A nanobody against a periplasmic heavy metal sensor

The target was a periplasmic heavy metal sensor from a Prevotellaceae bacterium, possibly a single domain of the full protein. Its site was largely helical, with aromatic and aliphatic side chains set among charged ones.

Target sequence: MSMKTYKRLNWLQRATCAIVIMVAAMAGMYAQPKGERFSPEQFRVHLEGYISHEAGLTASEGKAFFPLFHEMKEKQHKLQDKIFRLKRNGPASNASDKDFATAVLNIKSLEVKKAELEEQYYKKMCKAIPARKVYLAMKAEDRFHRKMLRDFKRRGSRK

Starting nanobody: QVQLVETGGGLVQAGGSLRLSCAASGSTSSIILMGWFRQAPGKEREFVATIVWNGDSAYYADSVKGRFTISRDNGKNMVYLQMHSLKPEDTAIYYCAADGVSGSIVGLSYAYWGQGTQVTVSS

The two are predicted to dock like this:
Amino acid sequence: MSMKTYKRLNWLQRATCAIVIMVAAMAGMYAQPKGERFSPEQFRVHLEGYISHEAGLTASEGKAFFPLFHEMKEKQHKLQDKIFRLKRNGPASNASDKDFATAVLNIKSLEVKKAELEEQYYKKMCKAIPARKVYLAMKAEDRFHRKMLRDFKRRGSRK
Amino acid sequence: QVQLVETGGGLVQAGGSLRLSCAASGSTSSIILMGWFRQAPGKEREFVATIVWNGDSAYYADSVKGRFTISRDNGKNMVYLQMHSLKPEDTAIYYCAADGVSGSIVGLSYAYWGQGTQVTVSS
């Protein structure tokens, strides 16, 4: 997996399946028991553990926070898939300038919808648990993704 | 350093129950996940169950789902594996493992391991 741009970082939530494929292809130095191969559910549990630790969530706060967090990610994933398909299936090279303008604006409209969706969910999260902890959880997710990228890079360097 | 000690293994009849315990000591404030793994003779070590250290989220291998329950008591730095409806194929050395906040995310590279406890299920 390569995470070179902001757009590539935005698919990290959906990258769970790609991460599973990458881990399988990279058969590592790690002592990895059978059934421990990276999976979407194992990724989710690890992310929840990391966020809970870093934000100091209680068990009850986690029960309130993580359903909202995961629902948000699922909806963002659907929008990102649509953006990805629009970019791959763009206008023909001989299409009109108006067709290209429509394609650009359709993609940017979906980017705006993703951001509005995120704001809506963060408002719900701030009502469900102390906003200070929502802030810490937001920063913890960013650190988790950077740590994941570092860990993949480090594993690749050993090979 | 985190030290893990498993107890509660033994011999049990098929269909029976057993509860494994894992005591964590040392630098436990860095733990984010605890898990159970097992290794049968001549086989690779396999995942059994994982629980978030400070929460209730858990994940189970398909082979044990519905029969095994992982739980925690962070006040005593303990994690448990309650096993019901045991089968001869559950026979293995069971290992407690812990992953810390600094551990690798890729490949479920648990940083700390116990020495294991034997579970034998007779038919």

Both chains are numbered sequentially, without an antibody numbering scheme. Nothing was measured: all structures and outcomes came from prediction.

At the start, the binder's CDR1 lay against target residues V45 to H53, CDR2 reached target E41, E48, L57 and K63, and CDR3 extended to target residues F144 to R155. Each mutant was made from the current lead, initially this starting design, and compared with it. Substitutions always refer to the binder.

S30Q in CDR1 with T50D in CDR2 was predicted to weaken binding. The original residues had only grazed target H53 and V45, respectively, and the mutant had no reliable pose. An aspartate may have been poorly accommodated beside the nonpolar valine, but the substitutions could not be judged separately.

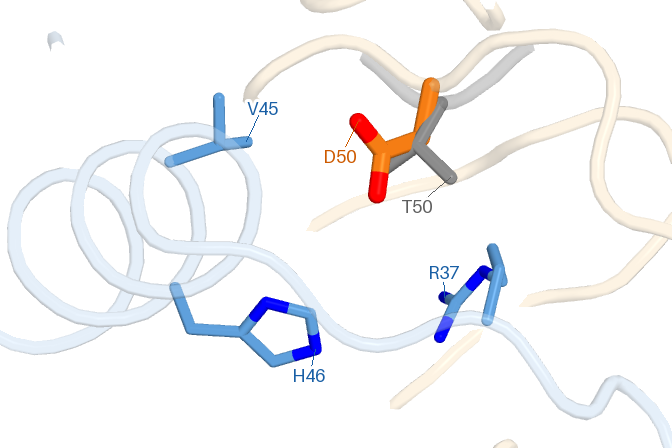
T50D is shown with target R37, V45 and H46; in the close-ups, old side chains are gray, new ones orange and target residues blue. Only one of the repeated predictions is pictured each time, with dashes for its possible hydrogen bonds; the text follows the consensus of the predictions, so the two can differ.

With S104L and G107Y in CDR3, the modelled interface deteriorated. The serine had lightly touched target H46, K147 and D151, and the glycine target Q32, E36, F38 and R155. Added bulk may have crowded the loop, although the pose was too uncertain to tell.

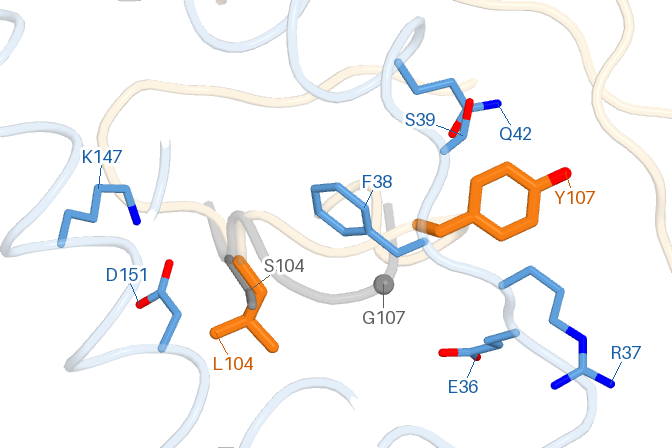
G107Y and S104L are shown with target E36, F38, K147 and D151.

N54S in CDR2 with S109T in CDR3 left predicted binding about the same. The shorter serine gave up the asparagine's hydrogen bond to the backbone of target L57, and binder V101 lost its packing against target Y50. Position 109 had no consistent contact in either form. The hydrogen bond therefore seemed dispensable, but the mutant was not retained.

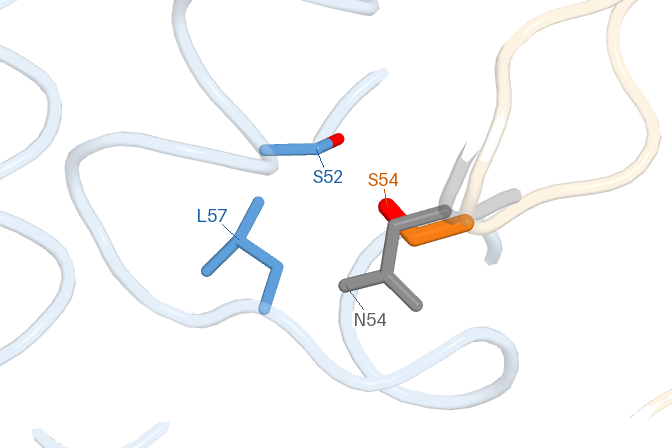
N54S is shown with target S52 and L57.

Y59S in CDR2 and G103L in CDR3 together made little difference to predicted binding. The tyrosine had packed against target E41, and the glycine's backbone had hydrogen-bonded to target K147. Without a dependable pose, the result was weak evidence of tolerance, and the lead stayed unchanged.

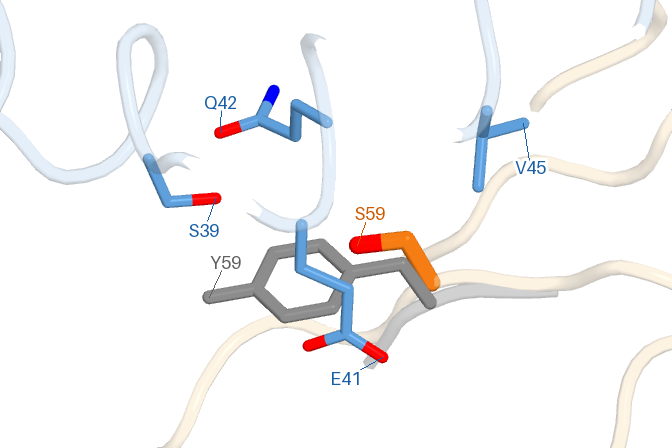
Y59S is shown with target S39, E41, Q42 and V45.

The CDR1 mutant L33N was predicted to bind about as well as the current lead and was set aside. Leucine had packed against target V45 and H46. Asparagine instead hydrogen-bonded to H46, as did binder D99, so polar contacts may have compensated for the lost packing.

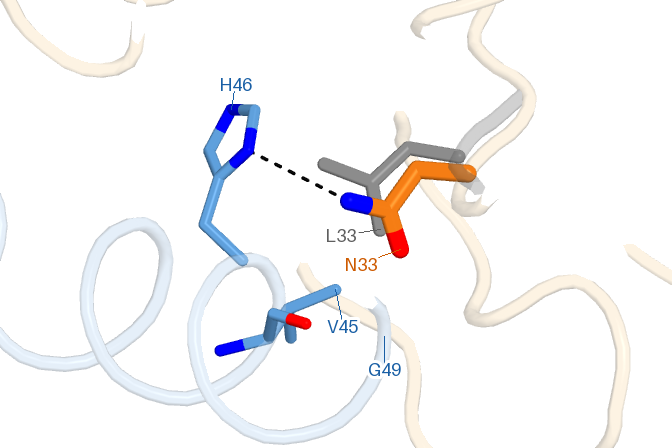
L33N is shown with target V45, H46 and G49.

Combining S102W and V106R in CDR3 was predicted to impair binding. The serine's backbone had bonded to target K147, while the valine had packed against target D151, F152 and R155. Tryptophan added bulk and arginine brought positive charge to a position near R155, but no trustworthy pose emerged to test either explanation.

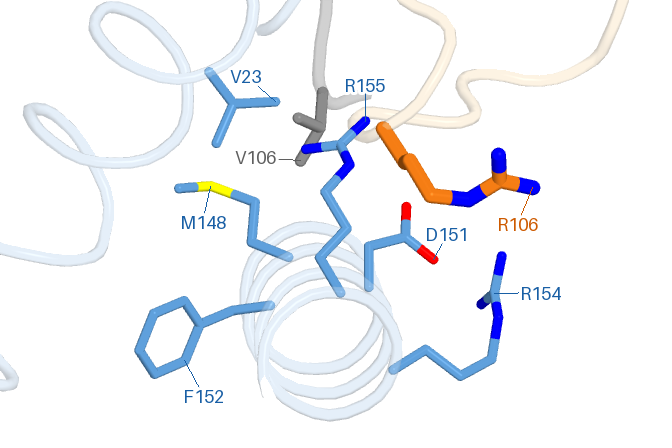
V106R is shown with target D151, F152, R154 and R155.

The mutant carrying S57G in CDR2 and G103V in CDR3 was predicted to bind more weakly. Glycine removed a hydroxyl at the position that had hydrogen-bonded to target E48, and valine added a branched side chain at a backbone contact with target K147. The pose was unresolved, and either could have contributed.

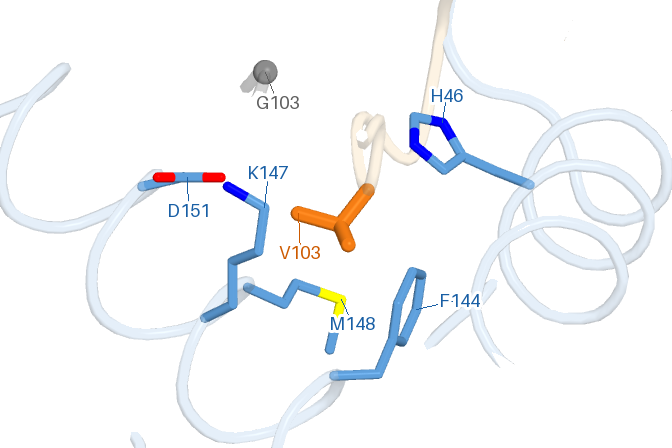
G103V, laid onto the earlier design's pose, is shown with target H46, F144, K147, M148 and D151.

S57D alone was also predicted to weaken binding. It replaced the hydrogen-bond partner of target E48 with a carboxylate. Although the mutant could not be placed confidently, loss of a donor and repulsion between two acids offered a plausible explanation.

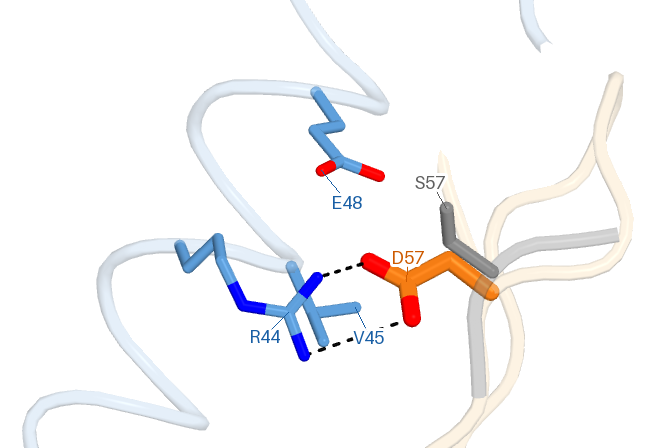
S57D is shown with target R44, V45 and E48.

With G100D in CDR3, the modelled interface improved, and this mutant became the current lead. Neither glycine nor aspartate touched the target consistently, so direct contacts did not explain the gain. Replacing a flexible glycine may have restricted the loop to a more suitable shape.

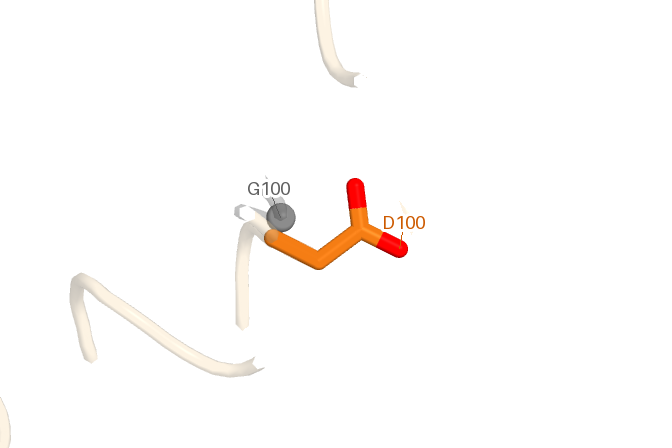
G100D is shown, with no target residue close enough to be drawn.

Y59E with G103W was predicted to impair binding severely, leaving no reliable pose. In the current lead, the tyrosine hydrogen-bonded to target S39 and packed against target E41 and Q42, while the glycine still bonded to target K147. An acid beside E41 or a large ring at position 103 might have been responsible. Since Y59S with G103L had changed little, neither original residue could be called indispensable.

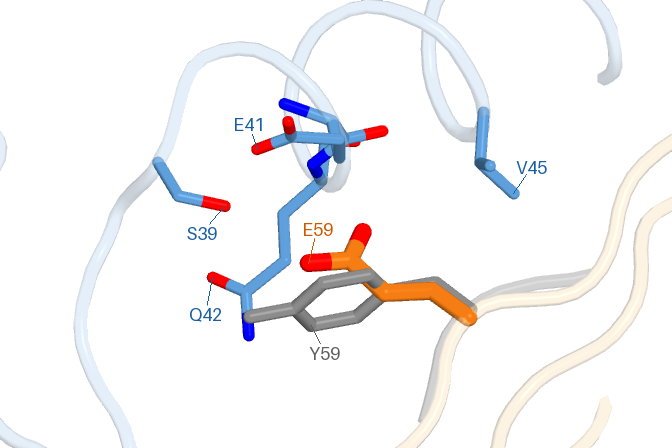
Y59E, laid onto the earlier design's pose, is shown with target S39, E41, Q42 and V45.

G55E in CDR2 caused the modelled interface to deteriorate sharply. The glycine had only brushed target A59, and the mutant's placement was uncertain. Glycine permits backbone angles that other residues resist, so the loop may have needed it, or the added charge may have been unsuitable.

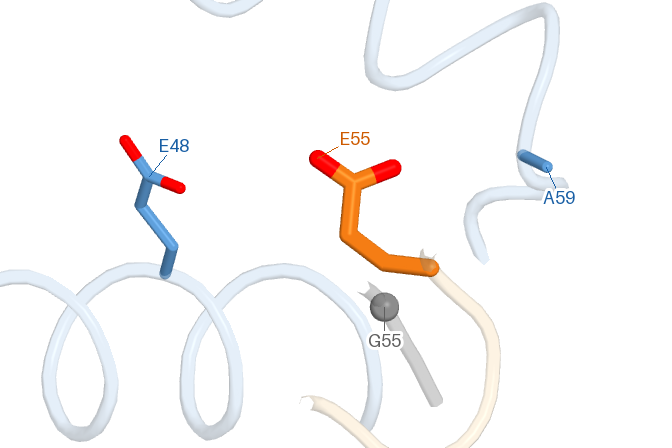
G55E is shown with target E48 and A59.

T50K in CDR2 with D99L in CDR3 was predicted to strengthen binding, and both were carried forward. Where threonine had grazed target V45, the longer lysine formed a salt bridge with target E36 and packed against target Q42. Leucine packed against target H46, which the aspartate had scarcely touched. Binder Y110 also gained packing and a hydrogen bond with E36. Charge pairing and nonpolar contact both plausibly helped, though their shares were unknown.

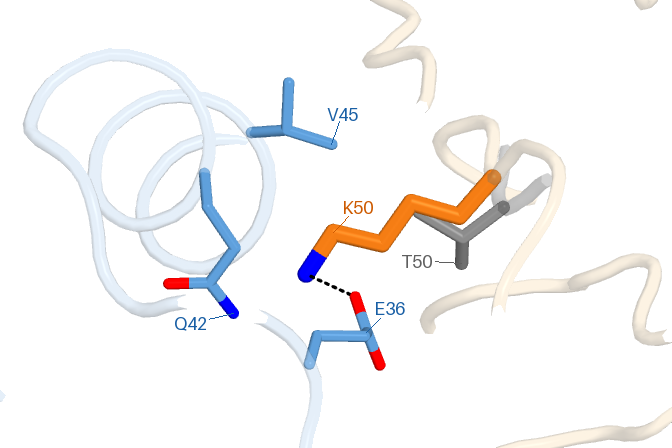
T50K is shown with target E36, Q42 and V45.

The pair N54L and V106K was predicted to impair binding. Leucine could not keep the hydrogen bond to the backbone of target L57. Lysine preserved the valine's packing against target F152, but lost that against D151 and R155 and sat close to the like charge of R155. Binder Y110 also stopped packing against target E36. Because the hydrogen bond had earlier been lost at little cost, repulsion was a reasonable suspect.

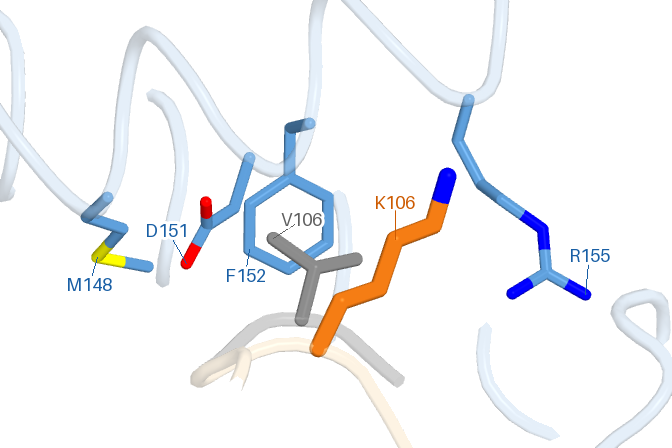
V106K is shown with target M148, D151, F152 and R155.

The CDR3 mutant with S104R and L108I was predicted to bind more tightly and became the current lead. Unlike the marginally engaged serine, arginine packed against target D151 and hydrogen-bonded to the backbones of target D151 and R154. Leucine had packed against target E36 and Q42; isoleucine packed against target Q32, P33 and E36, with its backbone bonded to Q32. Binder E44, in the framework, met target K34, and binder V106 exchanged packing against target R155 for a backbone bond to D151. Together, the substitutions appeared to anchor CDR3 to both a helix and a loop.

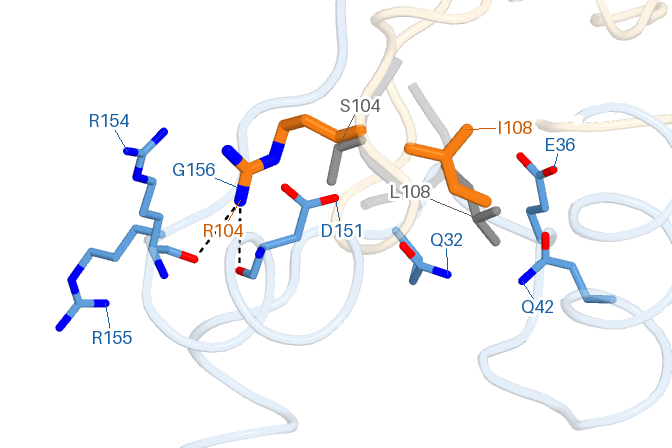
L108I and S104R are shown with target Q32, E36, Q42, D151 and R154.

R104N with I105Y in CDR3 was predicted to weaken binding. Asparagine still packed against target D151 but lacked the arginine's backbone hydrogen bonds. Tyrosine kept the isoleucine's contacts with target F144, K147, M148 and D151, but traded target F43 and H46 for Y50, which binder I32 ceased to pack against. Despite new contacts elsewhere, the shorter donor and larger ring seemed, in combination, a poorer fit.

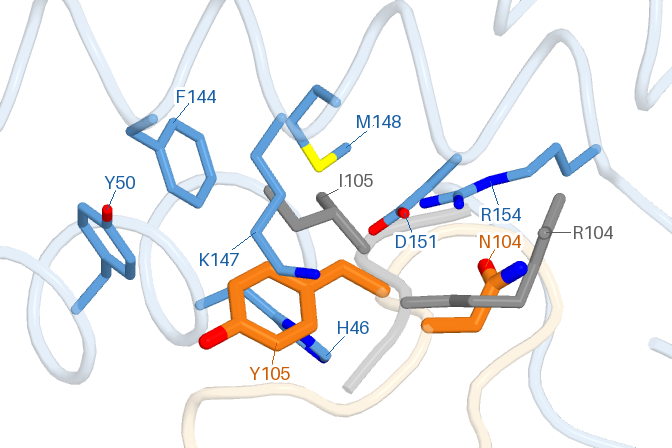
I105Y and R104N are shown with target H46, Y50, F144, M148, D151 and R154.

The modelled interface deteriorated with V101P in CDR3. Valine had packed against target Y50 and H53, whereas proline kept only H53. Its backbone gained a bond to target K147, but binder S102 lost one, and binder L99 lost its packing against target H46. The rigid ring may have reshaped the loop unfavorably.

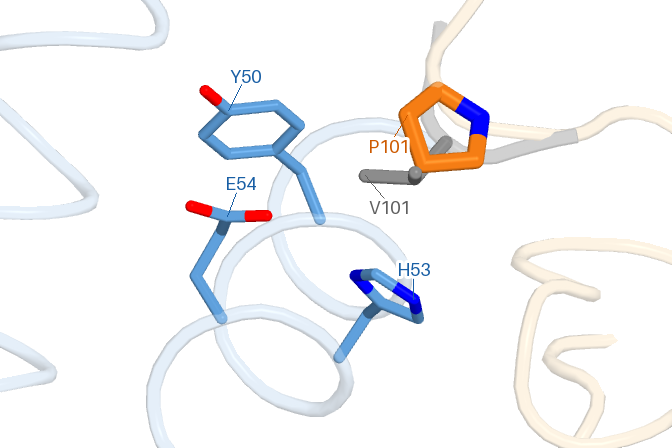
V101P is shown with target Y50, H53 and E54.

I32Q in CDR1 was predicted to weaken binding greatly. Glutamine packed against the same target residues as isoleucine, G49, Y50 and H53, so the local contacts alone did not explain the loss. Burying a polar amide against this surface was probably costly. Contacts also shifted elsewhere, including loss of the backbone bond from binder V106 to target D151.

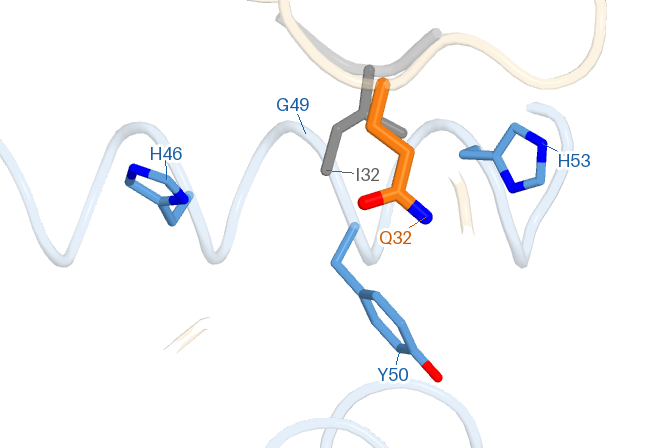
I32Q is shown with target H46, G49, Y50 and H53.

The mutant with L33T and R104Y was predicted to bind far more weakly. Threonine kept the packing against target V45 and H46 and added a hydrogen bond to H46. Tyrosine packed against target D151 and R154 and hydrogen-bonded to R154, but did not reproduce the arginine's backbone bonds. Binder D56 lost its salt bridge with target K63, and binder V106 and G107 lost backbone bonds to target D151 and Q32. The earlier tolerance of L33N cast suspicion on R104Y without isolating it.

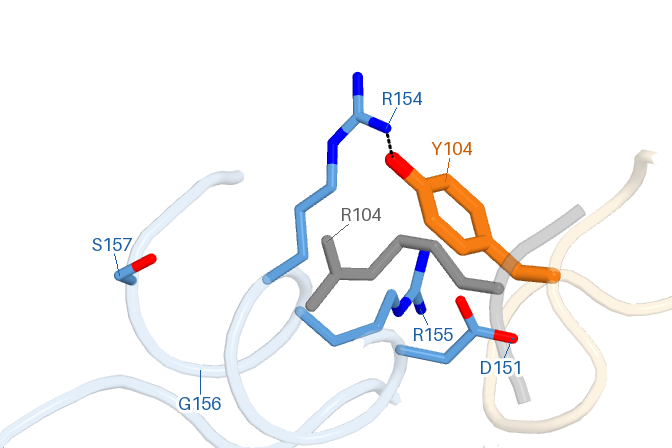
R104Y is shown with target D151, R154 and R155.

The best design overall carried T50K, D99L, G100D, S104R and L108I. It had a confident modelled interface and was predicted to bind far more tightly than the starting nanobody.

Final sequence: QVQLVETGGGLVQAGGSLRLSCAASGSTSSIILMGWFRQAPGKEREFVAKIVWNGDSAYYADSVKGRFTISRDNGKNMVYLQMHSLKPEDTAIYYCAALDVSGRIVGISYAYWGQGTQVTVSS

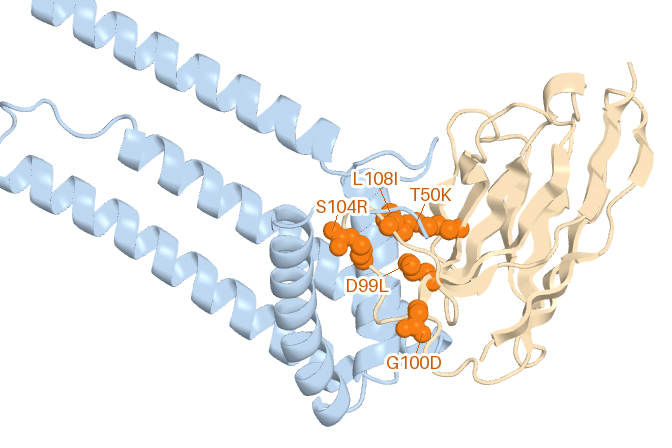
The final complex is shown with the target pale blue, the binder pale orange and the side chains that differ from the start as orange spheres.

The predictions favored a nonpolar core on the binder: I32 and V101 against target Y50 and H53, L99 against target H46, I105 among target F43, F144 and M148, and V106 against target F152. Around it they favored long basic side chains, K50 for target E36 and R104 for the backbone at target D151 and R154, with I108 along the target's Q32 to E36 loop. Binder G55, a neutral donor at 57 and aspartate at 100 were also preferred, while positions 33 and 54 appeared more tolerant. The predictions argued against acids at binder positions 55 and 57, a polar amide at 32 and proline at 101. Less certainly, since the evidence came from paired substitutions, they disfavored positive charge at 106 and large aromatic rings along the tip of CDR3.